# Reshaping a minibinder against a bacterial response regulator

The target was a bacterial response regulator, or possibly one domain of it, from the family that relays signals in two-component systems. Its binding site combined a helical stretch bearing Ile65, Glu66 and Ile69, another running from Asn93 to Leu101, and loops bearing Glu63, Arg88 and Leu89.

Target sequence: MTSEAKRILVIEDDQQVRKLFQVKLSRLGYVVDEASDGNEGLSSCQKNRYDLVITDLVMPEKEGIETIIELKKDYSDIKIIAISGGGRLDPSNYLNIAKKLGANRVFTKPVEWDQMIEAVEKLTSEA

Starting binder sequence: SPAAYAIIMKLLRIRIKYARYEGVDRYFNIFSKITLAYLNGEISEEEAERQLRRYEREMEEEIRRQ

Predicted starting complex, target first:
Amino acid sequence: MTSEAKRILVIEDDQQVRKLFQVKLSRLGYVVDEASDGNEGLSSCQKNRYDLVITDLVMPEKEGIETIIELKKDYSDIKIIAISGGGRLDPSNYLNIAKKLGANRVFTKPVEWDQMIEAVEKLTSEA
Amino acid sequence: SPAAYAIIMKLLRIRIKYARYEGVDRYFNIFSKITLAYLNGEISEEEAERQLRRYEREMEEEIRRQ
Repeated sequence: MTSEAKRILVIEDDQQVRKLFQVKLSRLGYVVDEASDGNEGLSSCQKNRYDLVITDLVMPEKEGIETIIELKKDYSDIKIIAISGGGRLDPSNYLNIAKKLGANRVFTKPVEWDQMIEAVEKLTSEA
Repeated sequence: SPAAYAIIMKLLRIRIKYARYEGVDRYFNIFSKITLAYLNGEISEEEAERQLRRYEREMEEEIRRQ
């Protein structure tokens, strides 16, 4: 008897970054859904159960910190990876705030893929 | 907590309100540092709100001088 594939939601407004995550994680056997902003991501969570959400913190319509707050309110055990490093802001304080709010791991951009994959494997096995 | 939520939402609203202005990035770093200090228990809710208001005013003065 085989386990069901783990399901991951990627929330990222940059299409190329979002596609890179989708390609890399799908090749590892994960079922990957995409969202281009936090509102779309939250809508996806209403339709599907995800073992892991990967979200960018800085997005135009709804900041990822707000998305994390809403995810943890409705899905207290959901696993979250937060990423940031784009734009004008020093990302370190934002990543630390994300951790305080319930992100299980945080990364700066550009992402170190071996470390990202290790985190994904660990967090989805704990889900 | 409701207080933590209120402080975080104030940070996010300030960022949105002033996102289009150049030369004010140091204030956004100050705002996030204050918020983190509150979340770490280093300052009270009242102190965090006071400091956010103070630096928001300073940022607004800087924008007006441009």

The 66-residue binder faced this site with its first two helices and the loop between them. All structures and binding effects described here were computed, and none was measured. In each round, a script made swaps in the template, meaning the best design so far, and the variant was compared with that template. Swaps always refer to binder positions.

## Round 1: L12Y and N29E

The binder's Leu12, in helix 1, lay against target Glu63 and Ile65, while Asn29, in helix 2, grazed Asp90 and Asn93. With both swapped, the design was less likely to bind, by the model, and was dropped. Glu29 hydrogen-bonded to target Asn93, but Tyr12 kept only Glu63. The new polar contact may not have repaid the lost hydrophobic packing on Ile65.

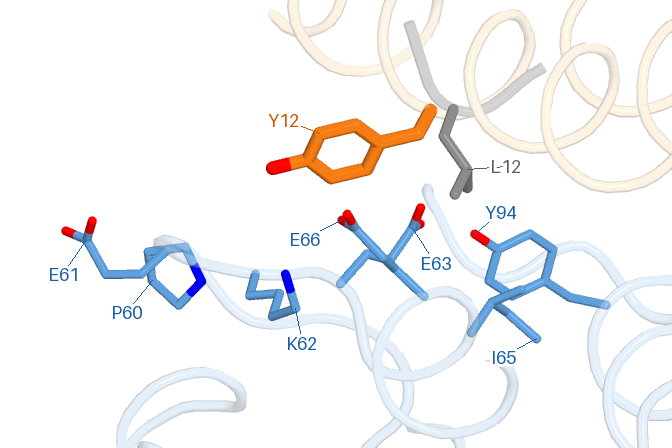
L12Y near target Glu63, Ile65, Glu66 and Tyr94, with the old side chain gray, the new one orange and target residues blue. Dashes in these pictures mark polar contacts in a single prediction; the discussion ignores those that don't recur across predictions.

## Round 2: N29G and T35I

Asn29 sat lightly against target Asp90 and Asn93, and Thr35, further along helix 2, rested on Ile97. The model judged this variant less likely to bind, so the template stayed. Ile35 found no new partner, and Gly29 only brushed Asn93. Glycine tends to destabilize helices, which may have contributed.

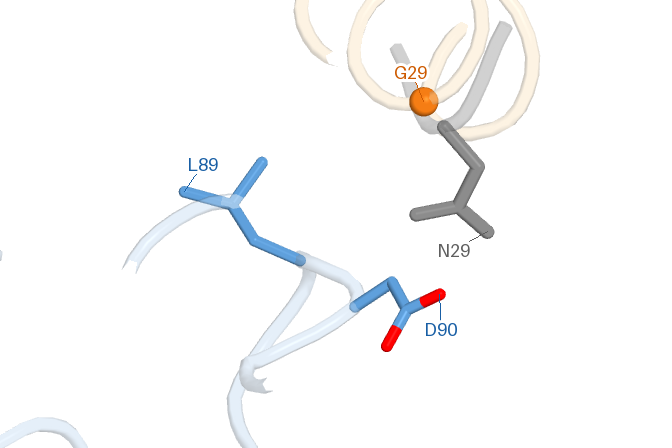
N29G beside target Leu89 and Asp90.

## Round 3: M9L and Y21W

Met9 in helix 1 leaned on target Glu66, and the backbone of Tyr21, in the binder's loop, hydrogen-bonded to Arg88. The modelled likelihood of binding hardly moved, and neither swap was kept. Leu9 only skimmed Glu66, Trp21 had no stable partner, and binder Asp25 lost its salt bridge to Arg88. New packing between binder Phe28 and target Tyr94 may have compensated.

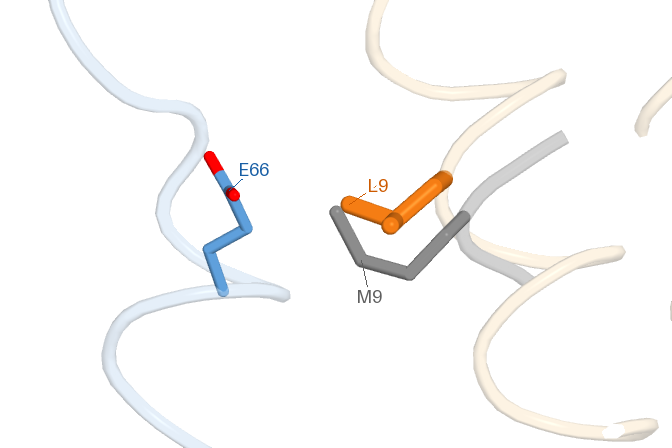
M9L next to target Glu66.

## Round 4: L11N and L36I

Leu11 in helix 1 packed against target Tyr94, and Leu36 in helix 2 covered Asn93, Asn96 and Ile97. The variant was far less likely to bind, by the model, and was discarded. It could not be placed reliably on the target. Asparagine removes a hydrophobic partner for the tyrosine ring, while isoleucine branches closer to the backbone than leucine, so either swap could have spoiled the fit.

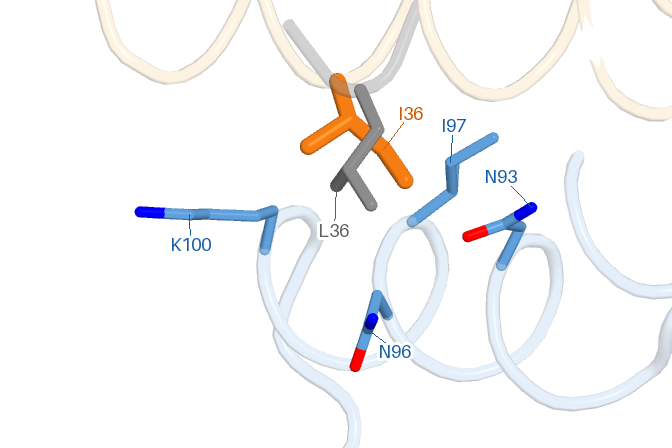
L36I among target Asn93, Asn96, Ile97 and Lys100.

## Round 5: I8V and I16K

Both positions lay in helix 1, where Ile8 touched target Leu101 and Ile16 had no lasting contact. By the model, the result was more likely to bind, and it became the template. Val8 still reached Leu101, and Lys16 grazed Pro60 and Glu61. A positive charge near that glutamate may have helped, though the swaps were not tested separately.

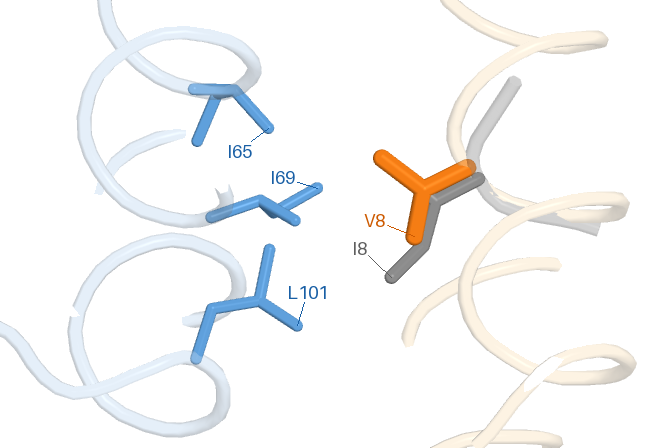
I8V with target Ile65, Ile69 and Leu101.

## Round 6: L36T and L39W

In helix 2, Leu36 now met target Asn96 and Ile97, while Leu39 met Ile97, Lys100 and Leu101. Predicted binding became much less likely, leaving the template in place. No dependable binding arrangement emerged. A small polar threonine and a bulky tryptophan plausibly fitted poorly where leucines had covered Ile97.

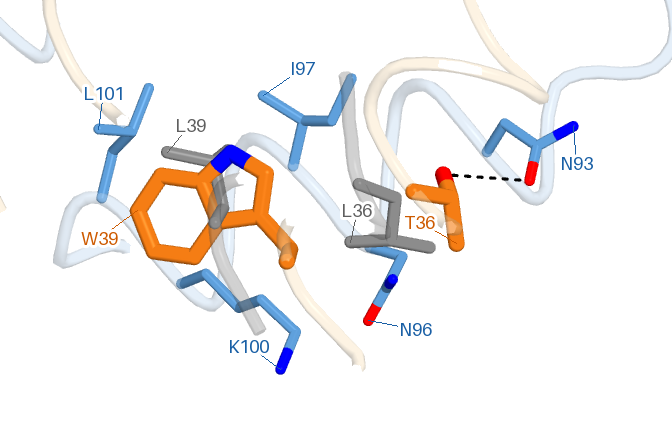
L39W and L36T with target Asn93, Asn96, Ile97, Lys100 and Leu101.

## Round 7: Y5L and L39M

Tyr5, near the start of helix 1, rested on target Ile69, and Leu39 spanned Ile97, Lys100 and Leu101. The model found the variant about as likely to bind, and it was not adopted. Both new side chains kept their predecessors' partners, suggesting that these positions could accept other hydrophobic residues of suitable reach. Hydrogen bonds gained elsewhere came with some lost packing.

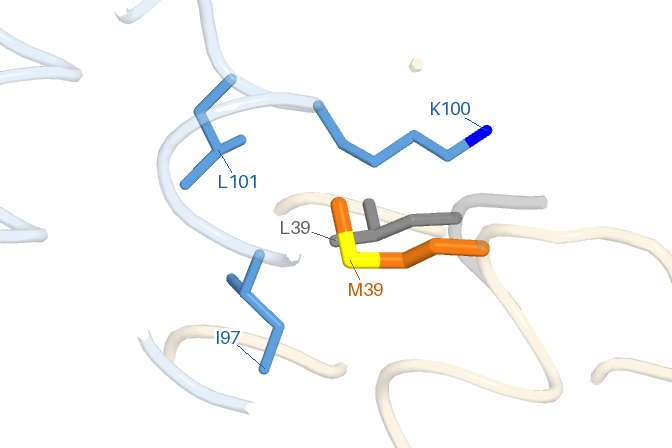
L39M against target Ile97, Lys100 and Leu101.

## Round 8: Y21Q and E22Y

In the binder's loop, Tyr21 just reached target Arg88, and Glu22 had no regular partner. This pair left the design far less likely to bind, by the model, and was rejected. Neither new residue held onto the target, and binder Leu12 lost Tyr94, although Tyr5 and Met9 gained packing. The contacts do not readily explain so large a drop.

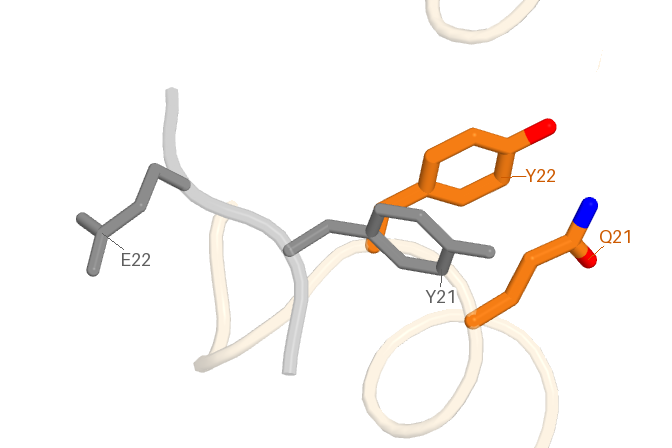
Y21Q and E22Y, with the old binder overlaid on the new pose and no target residue near enough to draw.

## Round 9: I14L and F28L

Ile14 in helix 1 made no sustained contact, whereas Phe28 in helix 2 lay on target Leu89. The model rated the variant more likely to bind, and both swaps entered the template. Leu28 kept Leu89, so an aromatic ring was not required there, and Leu14 stayed off the target. Contacts alone do not explain the gain, though leucine's greater preference for helices might have contributed.

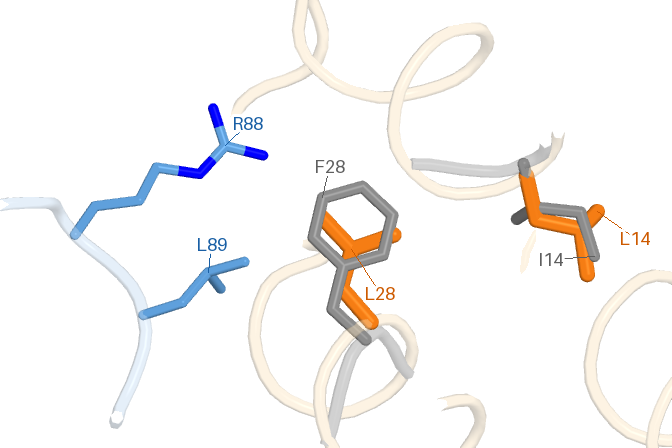
F28L and I14L, shown with target Arg88 and Leu89.

## Round 10: L12I and R15Y

Leu12 packed on target Ile65 and Tyr94, and Arg15, a helical turn away, also leaned on Tyr94. Binding was less likely, by the model, so the template stood. Tyr15 reached Leu89 as well as Tyr94, but Ile12 traded Tyr94 for Glu66, and binder Leu11 lost Tyr94 too. The added ring apparently did not replace the leucines' cover of that target tyrosine.

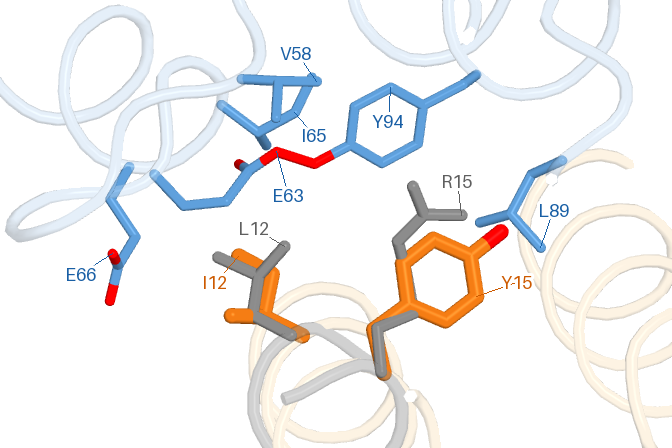
L12I and R15Y with target Val58, Glu63, Ile65, Glu66, Leu89 and Tyr94.

## Round 11: Y5R and L39V

Tyr5 lay over target Ile69, and Leu39 over Ile97 and Lys100. The swaps made the design less likely to bind in the model and were set aside. Arg5 formed salt bridges with Glu66 and Glu70 but left Ile69, the shorter Val39 missed Ile97, and binder Leu12 lost Ile65. Salt bridges must compete with water, and these probably could not offset the lost hydrophobic packing.

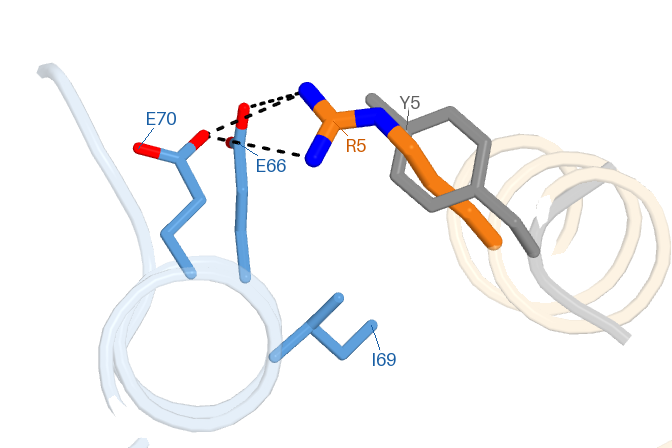
Y5R near target Glu66, Ile69 and Glu70.

## Round 12: D25Y and S32F

In helix 2, Asp25 touched target Leu89 and formed a salt bridge with Arg88, while Ser32 brushed Asn93, Tyr94 and Ile97. By the model, this design was much less likely to bind, and it went no further. Phe32 packed broadly, yet binder Leu11 lost Tyr94. Tyr25 could not form the salt bridge, and although binder Glu22 supplied one, the loop's backbone hydrogen bonds to Arg88 disappeared. The added bulk may have displaced better contacts.

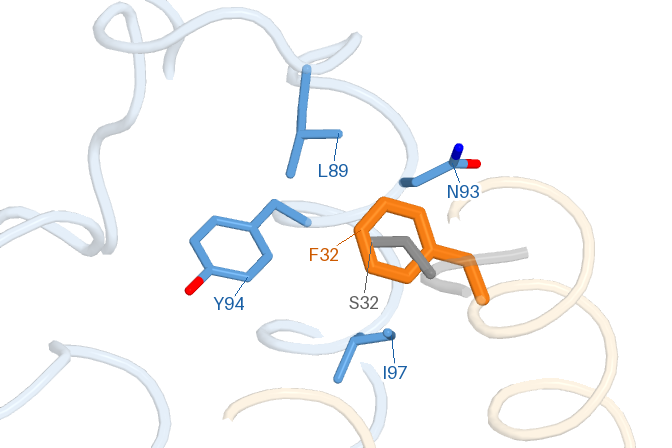
S32F among target Leu89, Asn93, Tyr94 and Ile97.

## Round 13: T35I and L36I

Thr35 and Leu36 shared target Ile97, with Leu36 also touching Asn93 and Asn96. The computed chance of binding fell sharply, and the template was retained. Ile36 kept the same partners, but Ile35 only grazed Ile97. Binder Leu39 lost Ile97 and Leu11 lost Tyr94, even as Arg15 gained contacts. Adjacent isoleucines, both branched near the backbone, may have changed how helix 2 sat.

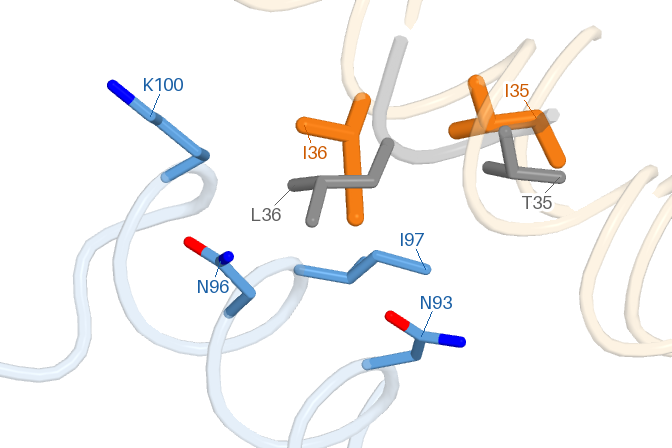
L36I and T35I with target Asn93, Asn96, Ile97 and Lys100.

## Round 14: S32D and R53E

Ser32 made only glancing contact with target Asn93, Tyr94 and Ile97, and Arg53 in helix 3 had no steady partner on the target. The variant was more likely to bind, by the model, and took over as the template. Asp32 packed against Tyr94, perhaps filling the space without crowding it. Glu53 remained off the interface, but an effect through the binder's charge or fold could not be excluded.

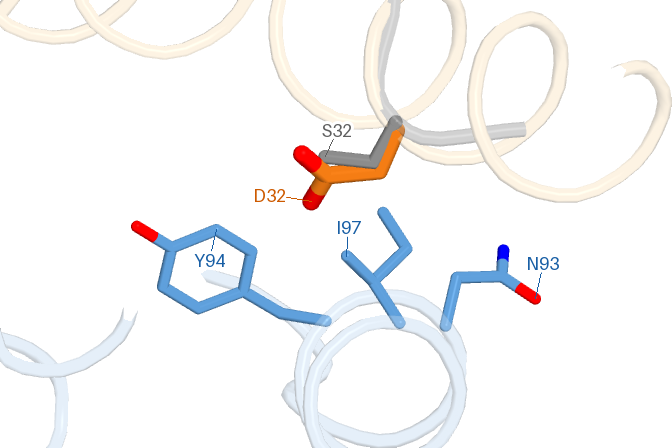
S32D beside target Asn93, Tyr94 and Ile97.

## Round 15: L39R and N40K

Leu39 rested on target Ile97 and Lys100, and its neighbor Asn40 skimmed Lys100. The model made this variant far less likely to bind, and it was not kept. Its position on the target was uncertain. Placing positive charges beside Lys100 while removing a hydrophobic partner for Ile97 offers a plausible explanation.

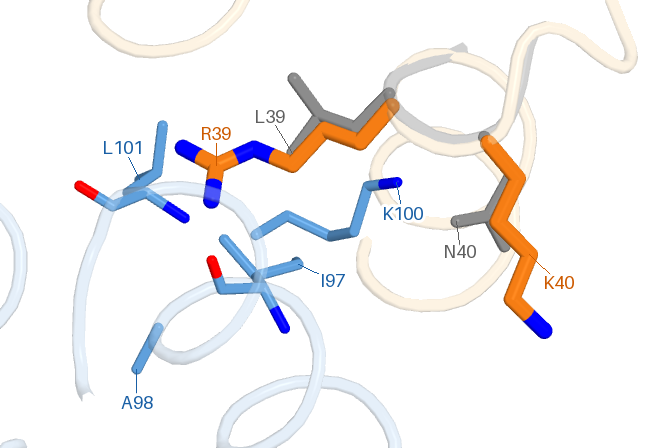
L39R and N40K overlaid on the earlier design's pose, with target Ile97, Ala98, Lys100 and Leu101.

## Round 16: M9N and D32M

Met9 lightly touched target Glu66, and Asp32 sat against Tyr94. With these swaps, modelled binding was much less likely, so the template held. Asn9 had no stable contact. Met32 spread over Asn93, Tyr94 and Ile97, but binder Leu11 lost Tyr94, as it had with Phe32. That repetition suggested that large side chains at 32 crowded the tyrosine's surroundings.

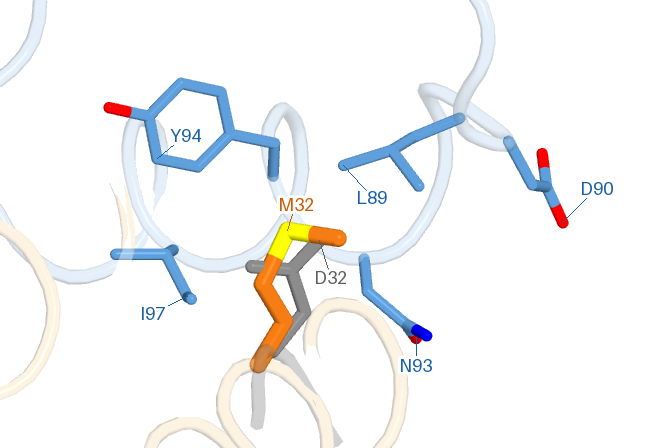
D32M with target Leu89, Asp90, Asn93, Tyr94 and Ile97.

## Round 17: L12Y and N29I

Leu12 now spanned target Ile65, Glu66 and Tyr94, while Asn29 grazed Leu89, Asp90 and Asn93. The design was far less likely to bind, by the model, and was abandoned. Tyr12 touched only Glu63, as in round 1, and Ile29 merely brushed Asn93. Binder Asp32 also slipped off Tyr94. The ring at 12 seemed unable to occupy the leucine's space.

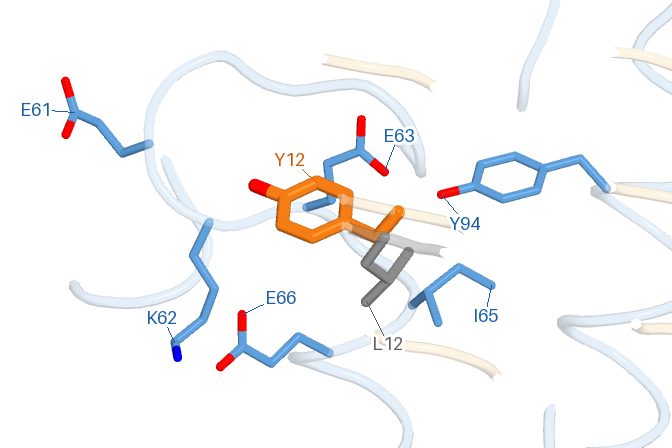
L12Y among target Glu61, Lys62, Glu63, Ile65, Glu66 and Tyr94.

## Round 18: L12K and L36Y

Leu12 anchored helix 1 on target Ile65, Glu66 and Tyr94, and Leu36 met Asn93, Asn96 and Ile97. In the model, the likelihood of binding dropped steeply, and the template was unchanged. The binder adopted a different pose, with Lys12 forming a salt bridge to Glu70 and Tyr36 lying on Glu61, Ile65 and Leu89. Replacing both leucines probably removed much of what had fixed its orientation.

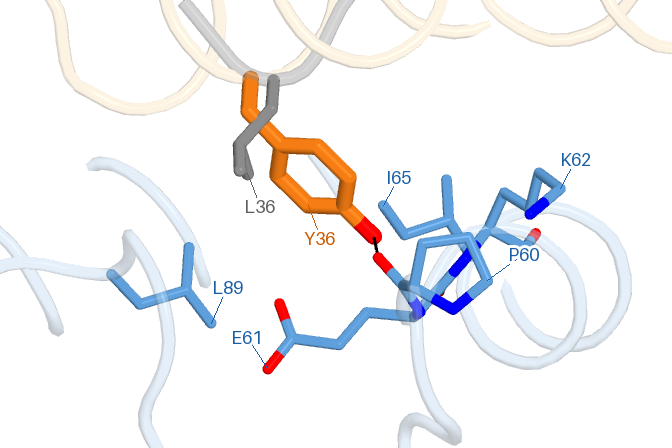
L36Y with target Pro60, Glu61, Lys62, Ile65 and Leu89, the old binder overlaid on the new pose.

## Round 19: L12F and D32S

Leu12 and Asp32 both touched target Tyr94, with Leu12 also reaching Ile65 and Glu66. This variant was much less likely to bind, by the model, and was rejected. Ser32 packed on Asn93 and Tyr94, while Phe12 met only Glu63. Because phenylalanine behaved like tyrosine, the trouble at 12 was probably the ring rather than the hydroxyl, though restoring serine may also have cost something.

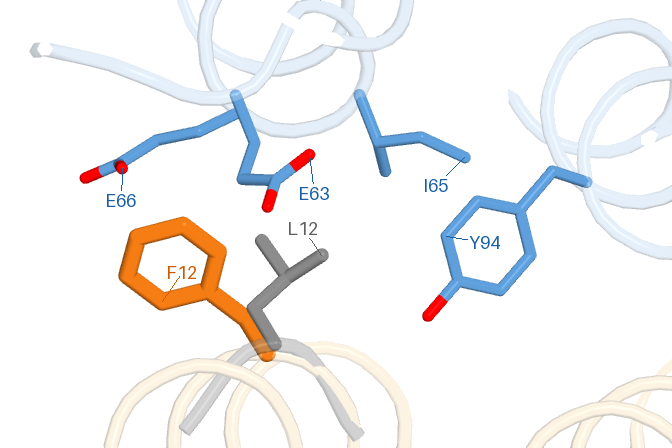
L12F near target Glu63, Ile65, Glu66 and Tyr94.

## The final design

The best design came from round 14 and carried I8V, I14L, I16K, F28L, S32D and R53E. By the model, it was far more likely to bind than the starting design, and its interface was confidently predicted.

Final binder sequence: SPAAYAIVMKLLRLRKKYARYEGVDRYLNIFDKITLAYLNGEISEEEAERQLERYEREMEEEIRRQ

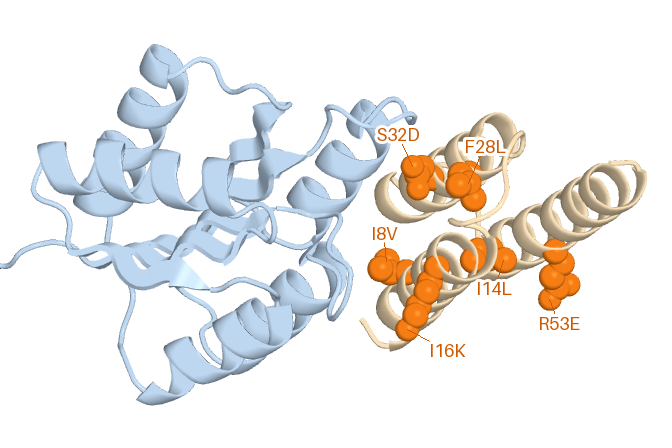
The final complex, with the target pale blue, the binder pale orange and side chains that differ from the start as orange spheres.

## What the predictions favor for this target

Because swaps came in pairs, preferences at single positions remain inferences. The predictions favor a leucine-rich face, with binder Leu11 on target Tyr94, Leu12 between Ile65 and Tyr94, and Leu36 and Leu39 over Ile97. Every variant that replaced Leu11, Leu12 or Leu36 fared worse, while position 39 tolerated methionine.

Around that core, they favor hydrophobic side chains at binder position 5 for target Ile69, at 8 for Leu101 and at 28 for Leu89, with valine sufficient at 8 and leucine at 28. The best design also placed Arg15 and a compact Asp32 against target Tyr94 and Thr35 against Ile97. It held target Arg88 with Asp25 and the loop backbone at Ala19 and Tyr21.

The predictions disfavor aromatic rings at binder position 12, bulk at 32, branching near the backbone at 35 and 36, and positive charges facing target Lys100. Above all, they argue against giving up well-fitted hydrophobic packing for an extra salt bridge or a larger side chain.